The target is an archaeal Smr domain-containing protein, and the sequence used here may be a single domain of it.

Target sequence: MRVKKIKTNCGDFLKLDLHFLSVWQAKEKIRQHLKIAKEFRLSGLYLIHGFNNGNKIKTYIRGGSLENSLRDRGIKSNILPVKGNPGTSGILFLPSNEYCLSEI

The binder is a nanobody, numbered sequentially along its chain rather than by an antibody scheme.

Starting nanobody: QVQLVESGGGLVQAGGSLRLSCTASGRNIRIDNAAWFRQAPGKERDRVSAIQVESGDTWYHDSVKGRFTISRDNAKNTVYLQMNSLKPEDTAVYYCAALVSDVYDEDETTAYWGQGTQVTVSS

In silico complex, binder last:
């Protein structure tokens, strides 16, 4: 699994390509890189999951389970779409710029 | 293989100054982000300062604002922490950490931590 630091209009993110992982592997990689991103005060994570039917990673990320996990861990964040990229979702740490709160 | 090496720690009287250095060794690498942490005996590690190298944006913990300055020298792959007006409460092991990318192969960004350098501020 590849990780790349990227710049966006909403700050610096770690981009994780989760395409070929199991859901369990994806959960662990997200957890590890949330810690790293907070240590360096990045703005969050970009999570590449794809948008095909039967995508269990997308369902975990967009279906409420990731949001519950973040809340239970005390991580203030939004899970958001990435503009122009339906196969990617973002975790945006809060507080953030107002125009980033609904889409990144 | 990348290694982070801290230097510049030592013993200093209260009110004094020290400059910590953190150098990333390796071929064709770039520091993208860096941070300084500190840990006093029996305490949890705290984030002291951070820098986003390309933008120059910096962050400081409230306890060090106005006294400490983070900076970088990209040609030397080095990050600095200038510590002025030191207090006994600043006594700790100071660690640097960096997100490092390959200049020619941008497929991978990796986090590295240094081994730490002791700073002791006597009253």
């Amino acid at each position: 699994m590849r990780v790349k630091k990227i710049k966006t209009n909403c700050g610096d993110f770690l981009k994780l390509d989760l395409h070929f992982l199991s859901v369990w592997q994806a959960k662990e990689k997200i957890r590890q890189h949330l810690k790293i991103a907070k240590e360096f005060r990045l703005s969050g994570l970009y999570l590449i999951h794809g948008f095909n039917n039967g995508n269990k990673i997308k369902t975990y990320i967009r279906g409420g389970s990731l949001e519950n996990s973040l809340r239970d861990r005390g991580i203030k964040s939004n899970i958001l779409p990435v503009k122009g990229n339906p196969g990617t979702s973002g975790i945006l740490f809060l507080p953030s710029n107002e125009y980033c709160l609904s889409e990144i | 293989q990348v290694q982070l090496v801290e230097s510049g720690g030592g013993l200093v009287q209260a009110g004094g100054s020290l400059r910590l250095s953190c150098t990333a060794s390796g071929r064709n690498i770039r520091i993208d982000n860096a941070a300084w942490f500190r840990q006093a005996p029996g305490k949890e590690r705290d984030r002291v300062s951070a820098i986003q190298v390309e933008s120059g944006d910096t962050w400081y913990h409230d306890s060090v604002k106005g006294r400490f300055t983070i900076s970088r020298d990209n040609a030397k792959n080095t990050v600095y922490l200038q510590m002025n007006s030191l207090k006994p409460e600043d006594t700790a092991v100071y660690y640097c950490a960096a997100l490092v990318s390959d200049v020619y192969d941008e497929d991978e960004t990796t986090a590295y931590w240094g081994q730490g350098t002791q700073v002791t501020v006597s009253s």

The site has two parts. One is the target's lysine-rich N-terminal stretch, from Met1 and Arg2 into a strand bearing Val3, Lys4, Lys5 and Lys7, with Asp12 nearby. The other is a target helix carrying Ile36, Lys38, Glu39 and Phe40, followed by a loop with Arg41 and Leu42.

Every structure and binding outcome here is a computed prediction, with no experimental affinity data behind it. Each round makes swaps in the nanobody and compares the result with the parent, the best design up to that point.

## Round 1

Adding Gln52→Leu + Ala97→Thr to the binder should make binding far weaker. In the parent, Gln52 of CDR2 grazes target Asp12 and Arg41, while Ala97 of CDR3 rests against target Phe40. The variant cannot be placed reliably, so its contacts are unknown. Leucine may suit those charged neighbors poorly, or threonine may crowd the ring. The parent stays.

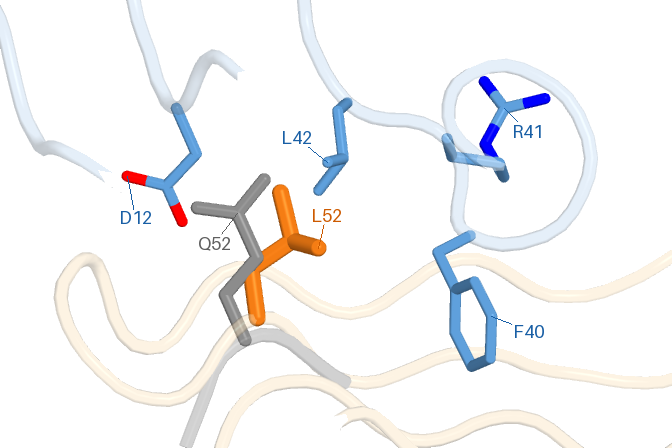
Gln52→Leu laid onto the parent's pose near target Asp12, Phe40, Arg41 and Leu42, with the old side chain gray, the new one orange and target residues blue. Dashes in these pictures mark polar contacts in a single prediction; the discussion ignores those that don't recur across predictions.

## Round 2

Introduce Ala34→Leu + Leu99→Tyr and what you get is a steep decline in predicted binding. Ala34 of CDR1 lies at the edge of target Phe40, and Leu99 of CDR3 nestles against target Phe40 and Leu42. Both swaps add bulk around the same ring, so crowding is plausible, but no trustworthy pose emerges to confirm it. Neither is kept.

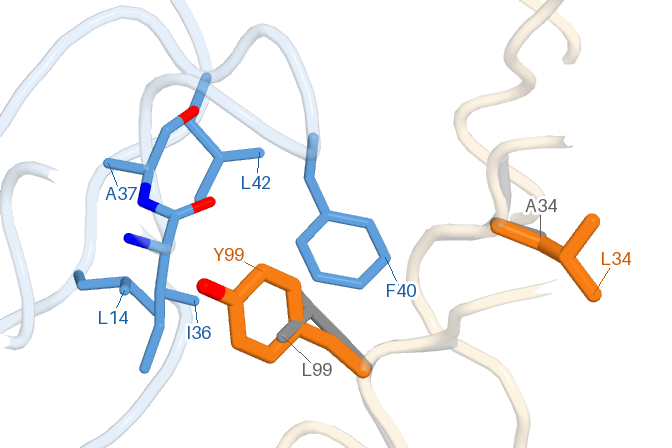
Ala34→Leu + Leu99→Tyr laid onto the parent's pose beside target Ile36, Phe40 and Leu42.

## Round 3

The modelled outcome of Glu108→Tyr for engagement of the target is essentially no change. This CDR3 glutamate only skims target Met1, Arg2 and Val3. Tyrosine leans on the arginine and makes a backbone hydrogen bond to the valine, but the binder's Leu99 loses target Leu42. The gains and losses may cancel, and the parent stays.

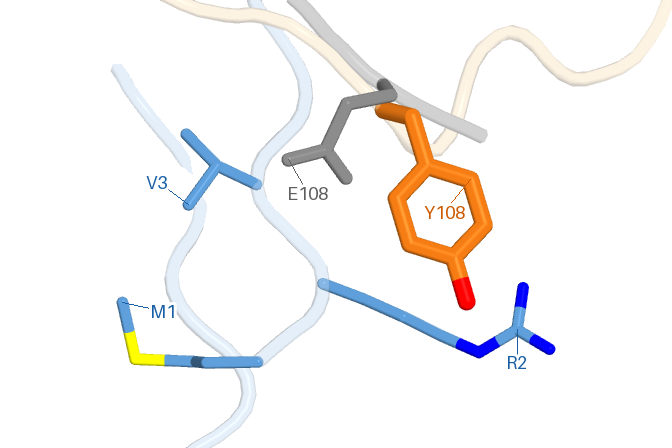
Glu108→Tyr with target Met1, Arg2 and Val3.

## Round 4

Adding Glu108→Met should make binding tighter. Where glutamate made glancing contact, methionine settles against target Arg2, whose hydrocarbon stem can accommodate a nonpolar neighbor. Tyrosine reached that arginine too, so the contact alone cannot explain the gain; flexible methionine may make it with less disturbance elsewhere. This becomes the parent.

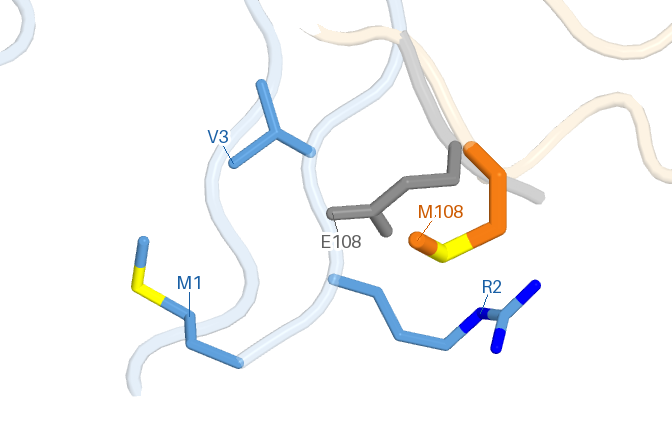
Glu108→Met with target Met1, Arg2 and Val3.

## Round 5

Introduce Thr109→Gly and predicted binding declines. This CDR3 threonine lies against target Lys4 and Lys5 and hydrogen-bonds to the Lys5 backbone. Glycine loses all that, retaining only the backbone bond to target Val3. New contacts elsewhere, including a salt bridge from the binder's Glu54 to target Lys7, do not compensate. A side chain probably helps seat the loop here, and the swap is dropped.

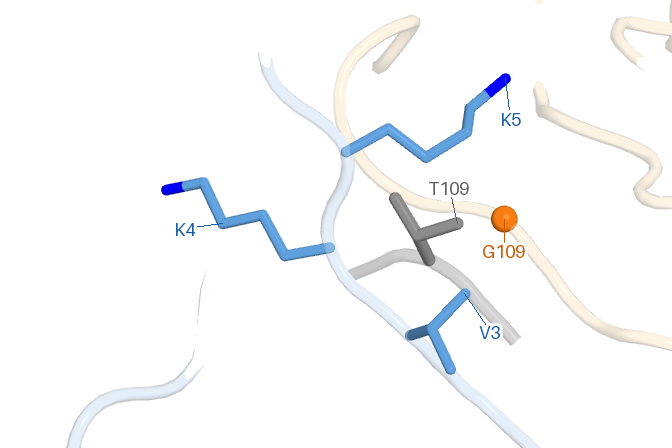
Thr109→Gly with target Val3, Lys4 and Lys5.

## Round 6

The computed outcome of Glu106→Pro + Thr109→Ala is little change in engagement. Proline gives up a CDR3 salt bridge to target Lys4, while alanine keeps the backbone bond to target Val3 and, unlike glycine, still touches Lys5. The binder's Asp32 and Glu54 gain salt bridges to target Lys5 and Lys7, perhaps offsetting the loss. The parent stays.

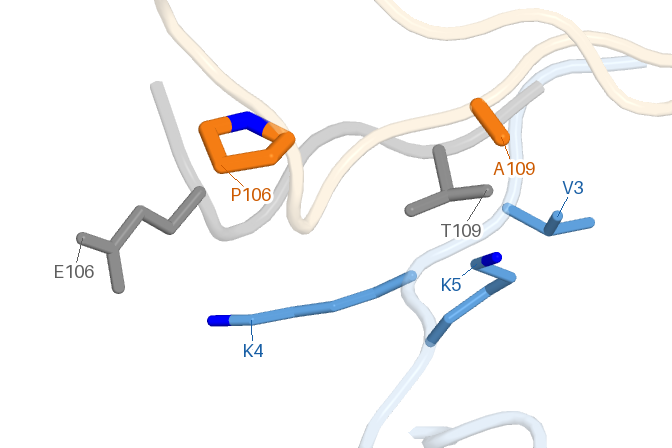
Glu106→Pro + Thr109→Ala with target Val3, Lys4 and Lys5.

## Round 7

Adding Asp32→Asn should make binding weaker. The CDR1 aspartate sits against target Lys5, which asparagine hardly reaches, and the binder's Thr109 also loses contacts with that strand. Since the two side chains are similar in size, the negative charge is probably what matters beside this lysine. Asp32 is retained.

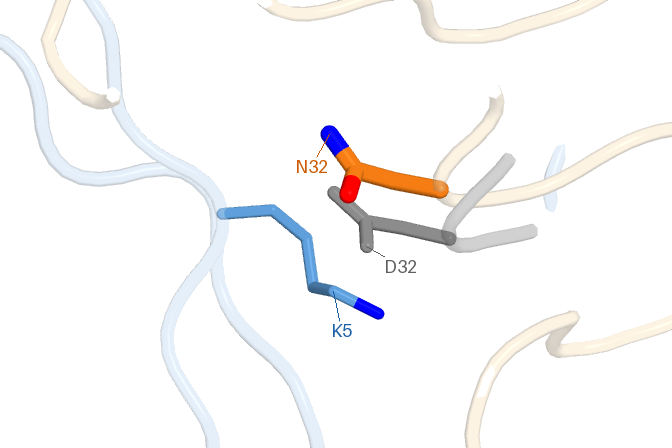
Asp32→Asn beside target Lys5.

## Round 8

Introduce Asp32→Glu + Ser55→His + Ala97→Lys + Leu99→Pro and modelled binding falls sharply. In the parent, Asp32 meets target Lys5, Ser55 of CDR2 has no lasting contact, and Ala97 and Leu99 both touch target Phe40. Putting a charge and a backbone-constraining proline at that nonpolar patch could be costly, but without a reliable pose no single swap can be blamed. All are discarded.

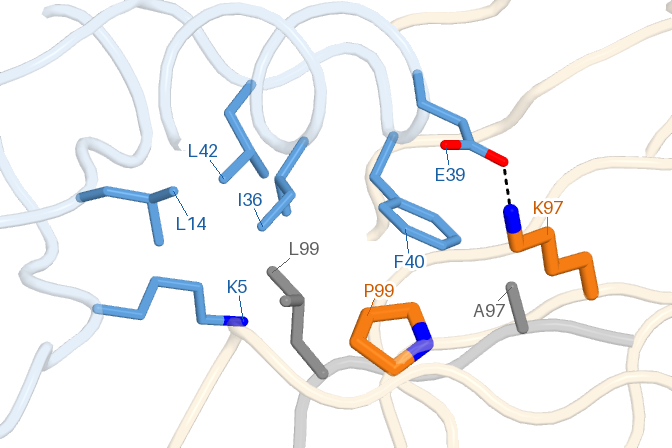
Ala97→Lys + Leu99→Pro near target Ile36, Glu39, Phe40 and Leu42.

## Round 9

The predicted outcome of Glu54→Val + Trp59→Phe + Leu99→Lys + Glu106→Pro is a large loss of engagement. The swaps remove acids near target Lys7 and Lys4, shrink the CDR2 ring lying against target Arg41, and put a charge beside target Phe40. No dependable complex results. Pro106 was tolerated in round 6, so suspicion falls more on the other three. The parent stays.

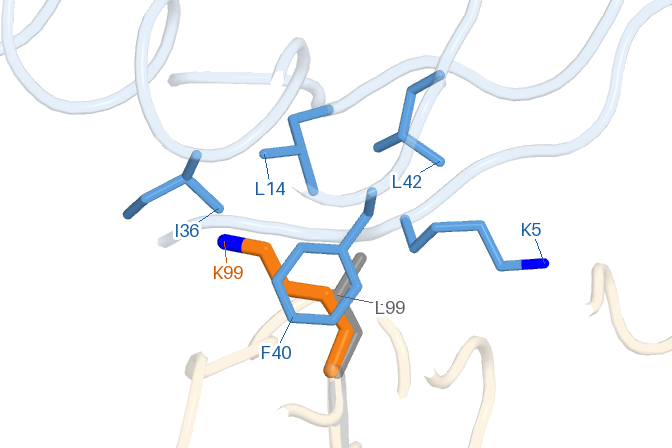
Leu99→Lys laid onto the parent's pose near target Ile36, Phe40 and Leu42.

## Round 10

Adding Trp59→Tyr + Leu99→Phe should make binding far weaker. These swaps look mild, yet the variant finds no convincing position on the target. Tryptophan's broad face may suit target Arg41 better than a smaller ring, or rigid phenylalanine may not fit where leucine meets target Phe40 and Leu42. Neither is carried forward.

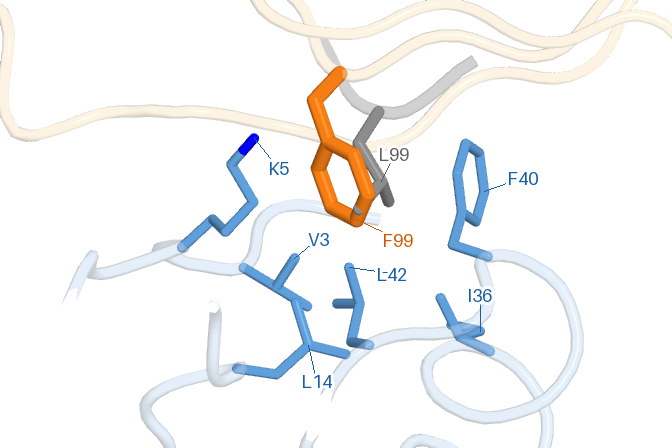
Leu99→Phe near target Leu14, Ile36, Phe40 and Leu42.

## Round 11

Introduce Ala34→Val + Leu99→Phe + Asp105→Thr + Glu106→Leu and you get a steep drop in expected binding. The first two add bulk by target Phe40, and the others remove the acids that pair with target Arg2 and Lys4. The pose is again too uncertain to read. Phe99 is shared with round 10, making it a suspect, though an unproven one. The parent stays.

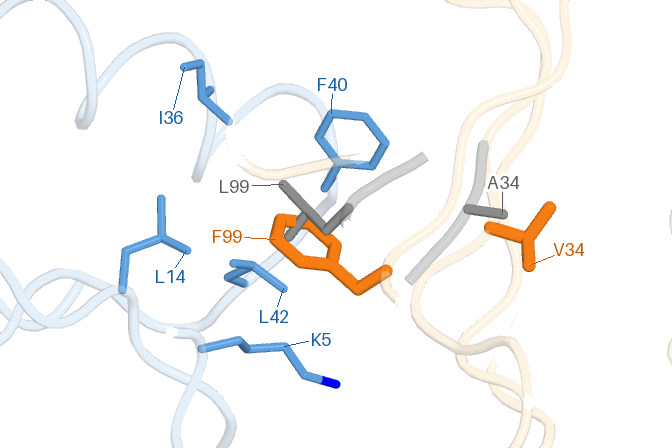
Ala34→Val + Leu99→Phe near target Ile36, Phe40 and Leu42.

## Round 12

The modelled outcome of Asp105→Thr + Thr109→Ile is no real change. Position 105 in CDR3 loses its salt bridge to target Arg2, while isoleucine spreads across target Val3, Lys4 and Lys5 and keeps the backbone bond to Val3. Position 109 apparently can do without a hydroxyl, though extra packing may be masking a loss. The parent stays.

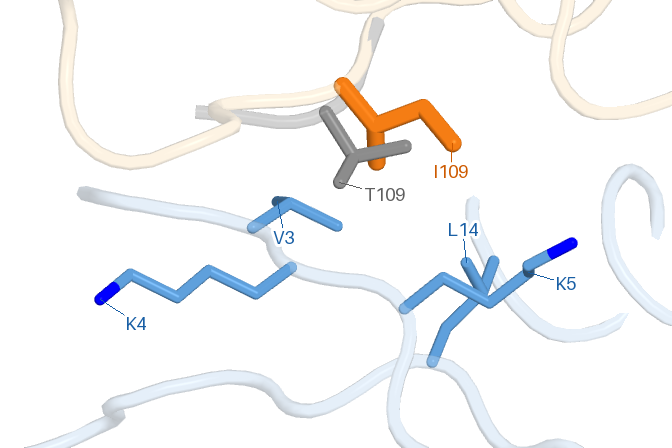
Thr109→Ile with target Val3, Lys4, Lys5 and Leu14.

## Round 13

Adding Met108→Tyr + Thr109→Val should make binding tighter. Tyrosine extends the contact from target Arg2 to Val3 and Lys4, and valine keeps the backbone bond to Val3 while resting on Lys5. The binder's Asp107 gains a backbone bond to target Lys5 and its Glu54 pairs with Lys7, though framework Arg45 loses its salt bridge to target Glu39.

Tyrosine gave no advantage over glutamate in round 3, so its value may depend on its neighbor, but valine is not tested alone. The pair enters the new parent.

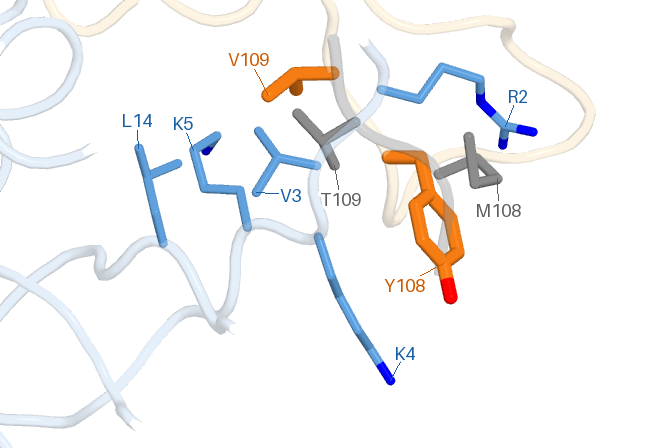
Met108→Tyr + Thr109→Val with target Arg2, Val3, Lys4 and Lys5.

## Round 14

Introduce Gln52→Asn + Glu54→Asp + Asp107→Gly + Ala111→Glu and predicted binding improves. The shorter CDR2 residues preserve a hydrogen bond to target Asp12 and the salt bridge to Lys7. Glycine gives up contact with target Lys4 but keeps the backbone bond to Lys5. Glu111 in CDR3 presses more closely on target Phe40, despite approaching the like-charged Glu39.

The binder's Asn33 also gains a hydrogen bond to target Lys5, and its Ala35 meets Phe40. A snugger overall fit is plausible, but no one swap can take the credit. All four are carried forward.

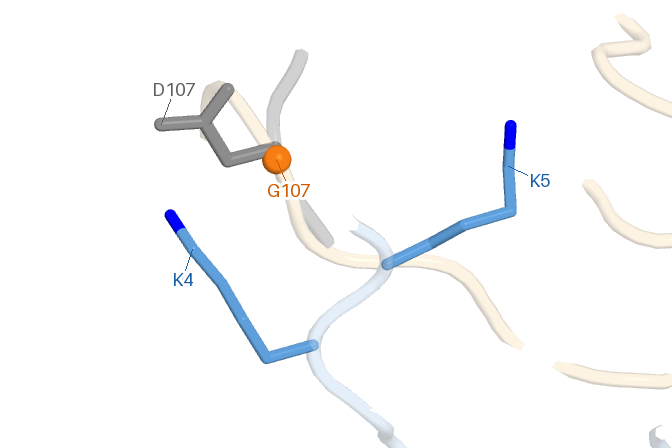
Asp107→Gly with target Lys4 and Lys5.

## Round 15

The computed outcome of Asn33→Phe + Asp54→Glu + Ser55→Asp + Thr110→Tyr is a loss of engagement. Phenylalanine in CDR1 touches more of the target but forfeits the hydrogen bond to its Lys5, while Tyr110 in CDR3 gains one to target Arg2. Asp55 takes over the salt bridge to target Lys7, leaving both it and Glu54 close to target Asp12. That repulsion and the lost bond may outweigh the added packing. The parent stays.

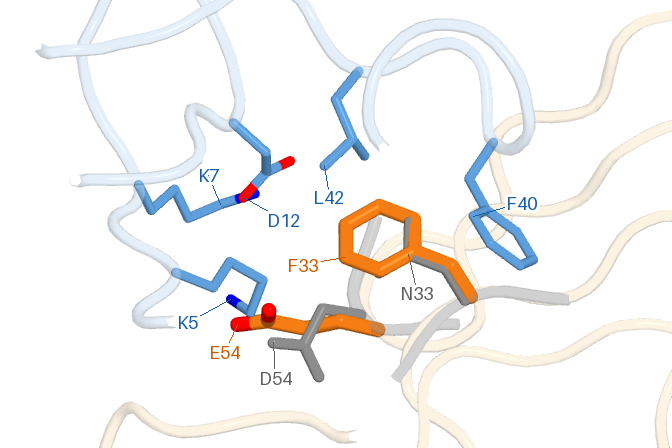
Asn33→Phe + Asp54→Glu with target Lys5, Lys7, Asp12, Phe40 and Leu42.

## Round 16

Adding Gly107→Asn should leave binding about the same. Asparagine makes the same backbone bond to target Lys5 as glycine, and as aspartate did before. Elsewhere, the binder's Leu99 gains target Ile36 while its Tyr108 loses target Val3. Position 107 seems to work mainly through its backbone, and glycine stays.

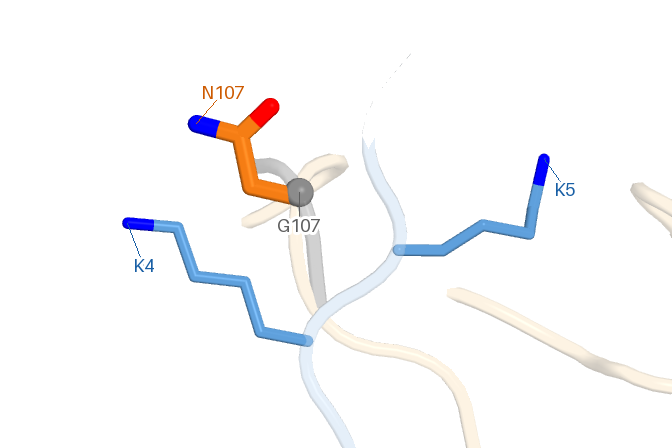
Gly107→Asn with target Lys4 and Lys5.

## Round 17

Introduce Ala34→Gln + Trp59→Gln + Leu99→Val + Thr110→Met and predicted binding drops steeply. The parent's Ala34 and Thr110 only brush the target, whereas Trp59 and Leu99 lie against its Arg41 and Phe40. Shrinking both could undermine the hold on that region, but the variant yields no credible pose to check. None is kept.

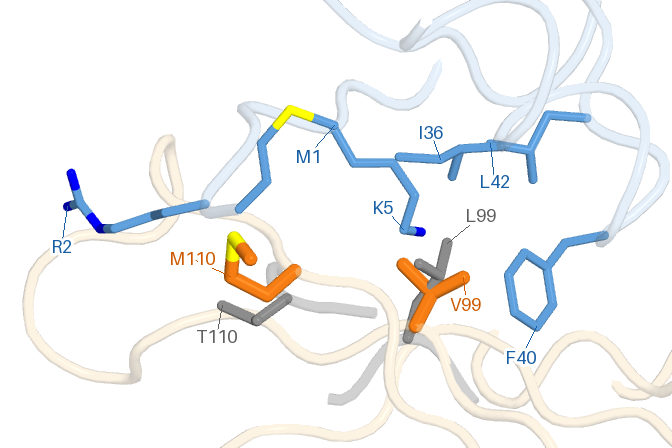
Leu99→Val + Thr110→Met laid onto the parent's pose near target Met1, Arg2, Phe40 and Leu42.

## What the target wants

The best design is the one from round 14, carrying Gln52→Asn + Glu54→Asp + Asp107→Gly + Glu108→Tyr + Thr109→Val + Ala111→Glu. It is predicted to bind far better than the start, with a confidently modelled interface.

Final nanobody: QVQLVESGGGLVQAGGSLRLSCTASGRNIRIDNAAWFRQAPGKERDRVSAINVDSGDTWYHDSVKGRFTISRDNAKNTVYLQMNSLKPEDTAVYYCAALVSDVYDEGYVTEYWGQGTQVTVSS

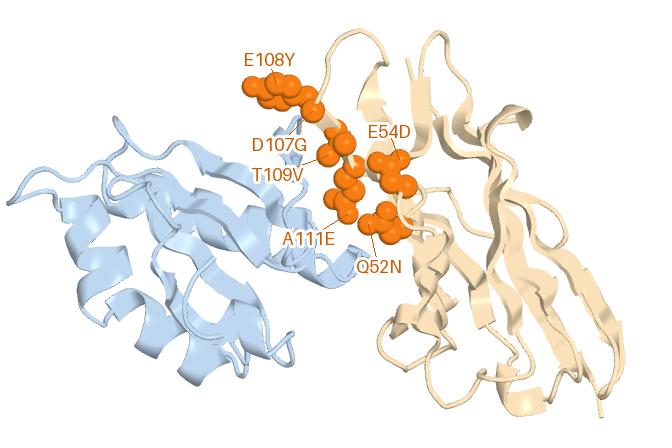
The final complex, with the target pale blue, the binder pale orange and side chains that differ from the start shown as orange spheres.

Along the target's N-terminal strand, the predictions favor backbone pairing from binder positions 107 and 109, backed by side-chain packing. Tyr108 with Val109 does best, while glycine at 109 is unfavorable. Around this, they favor polar partners: Asp32 and Asn33 for target Lys5, an acid at 54 for target Lys7, and an amide at 52 for target Asp12. The salt bridges from binder positions 105 and 106 appear more negotiable. Avoid neutralizing Asp32, and be wary of gathering acids near target Asp12.

At the helix and loop, the predictions favor keeping the binder's small Ala35 and Ala97 and aliphatic Leu99 around target Phe40. Its Trp59 and framework Arg47 flank target Arg41, and framework Phe37 meets target Glu39. Every variant altering binder position 34, 59, 97 or 99 fares far worse, although none of those swaps is tested alone. The cautious reading is to preserve that close fit, avoid new bulk or charge at those positions, and seek gains along the strand.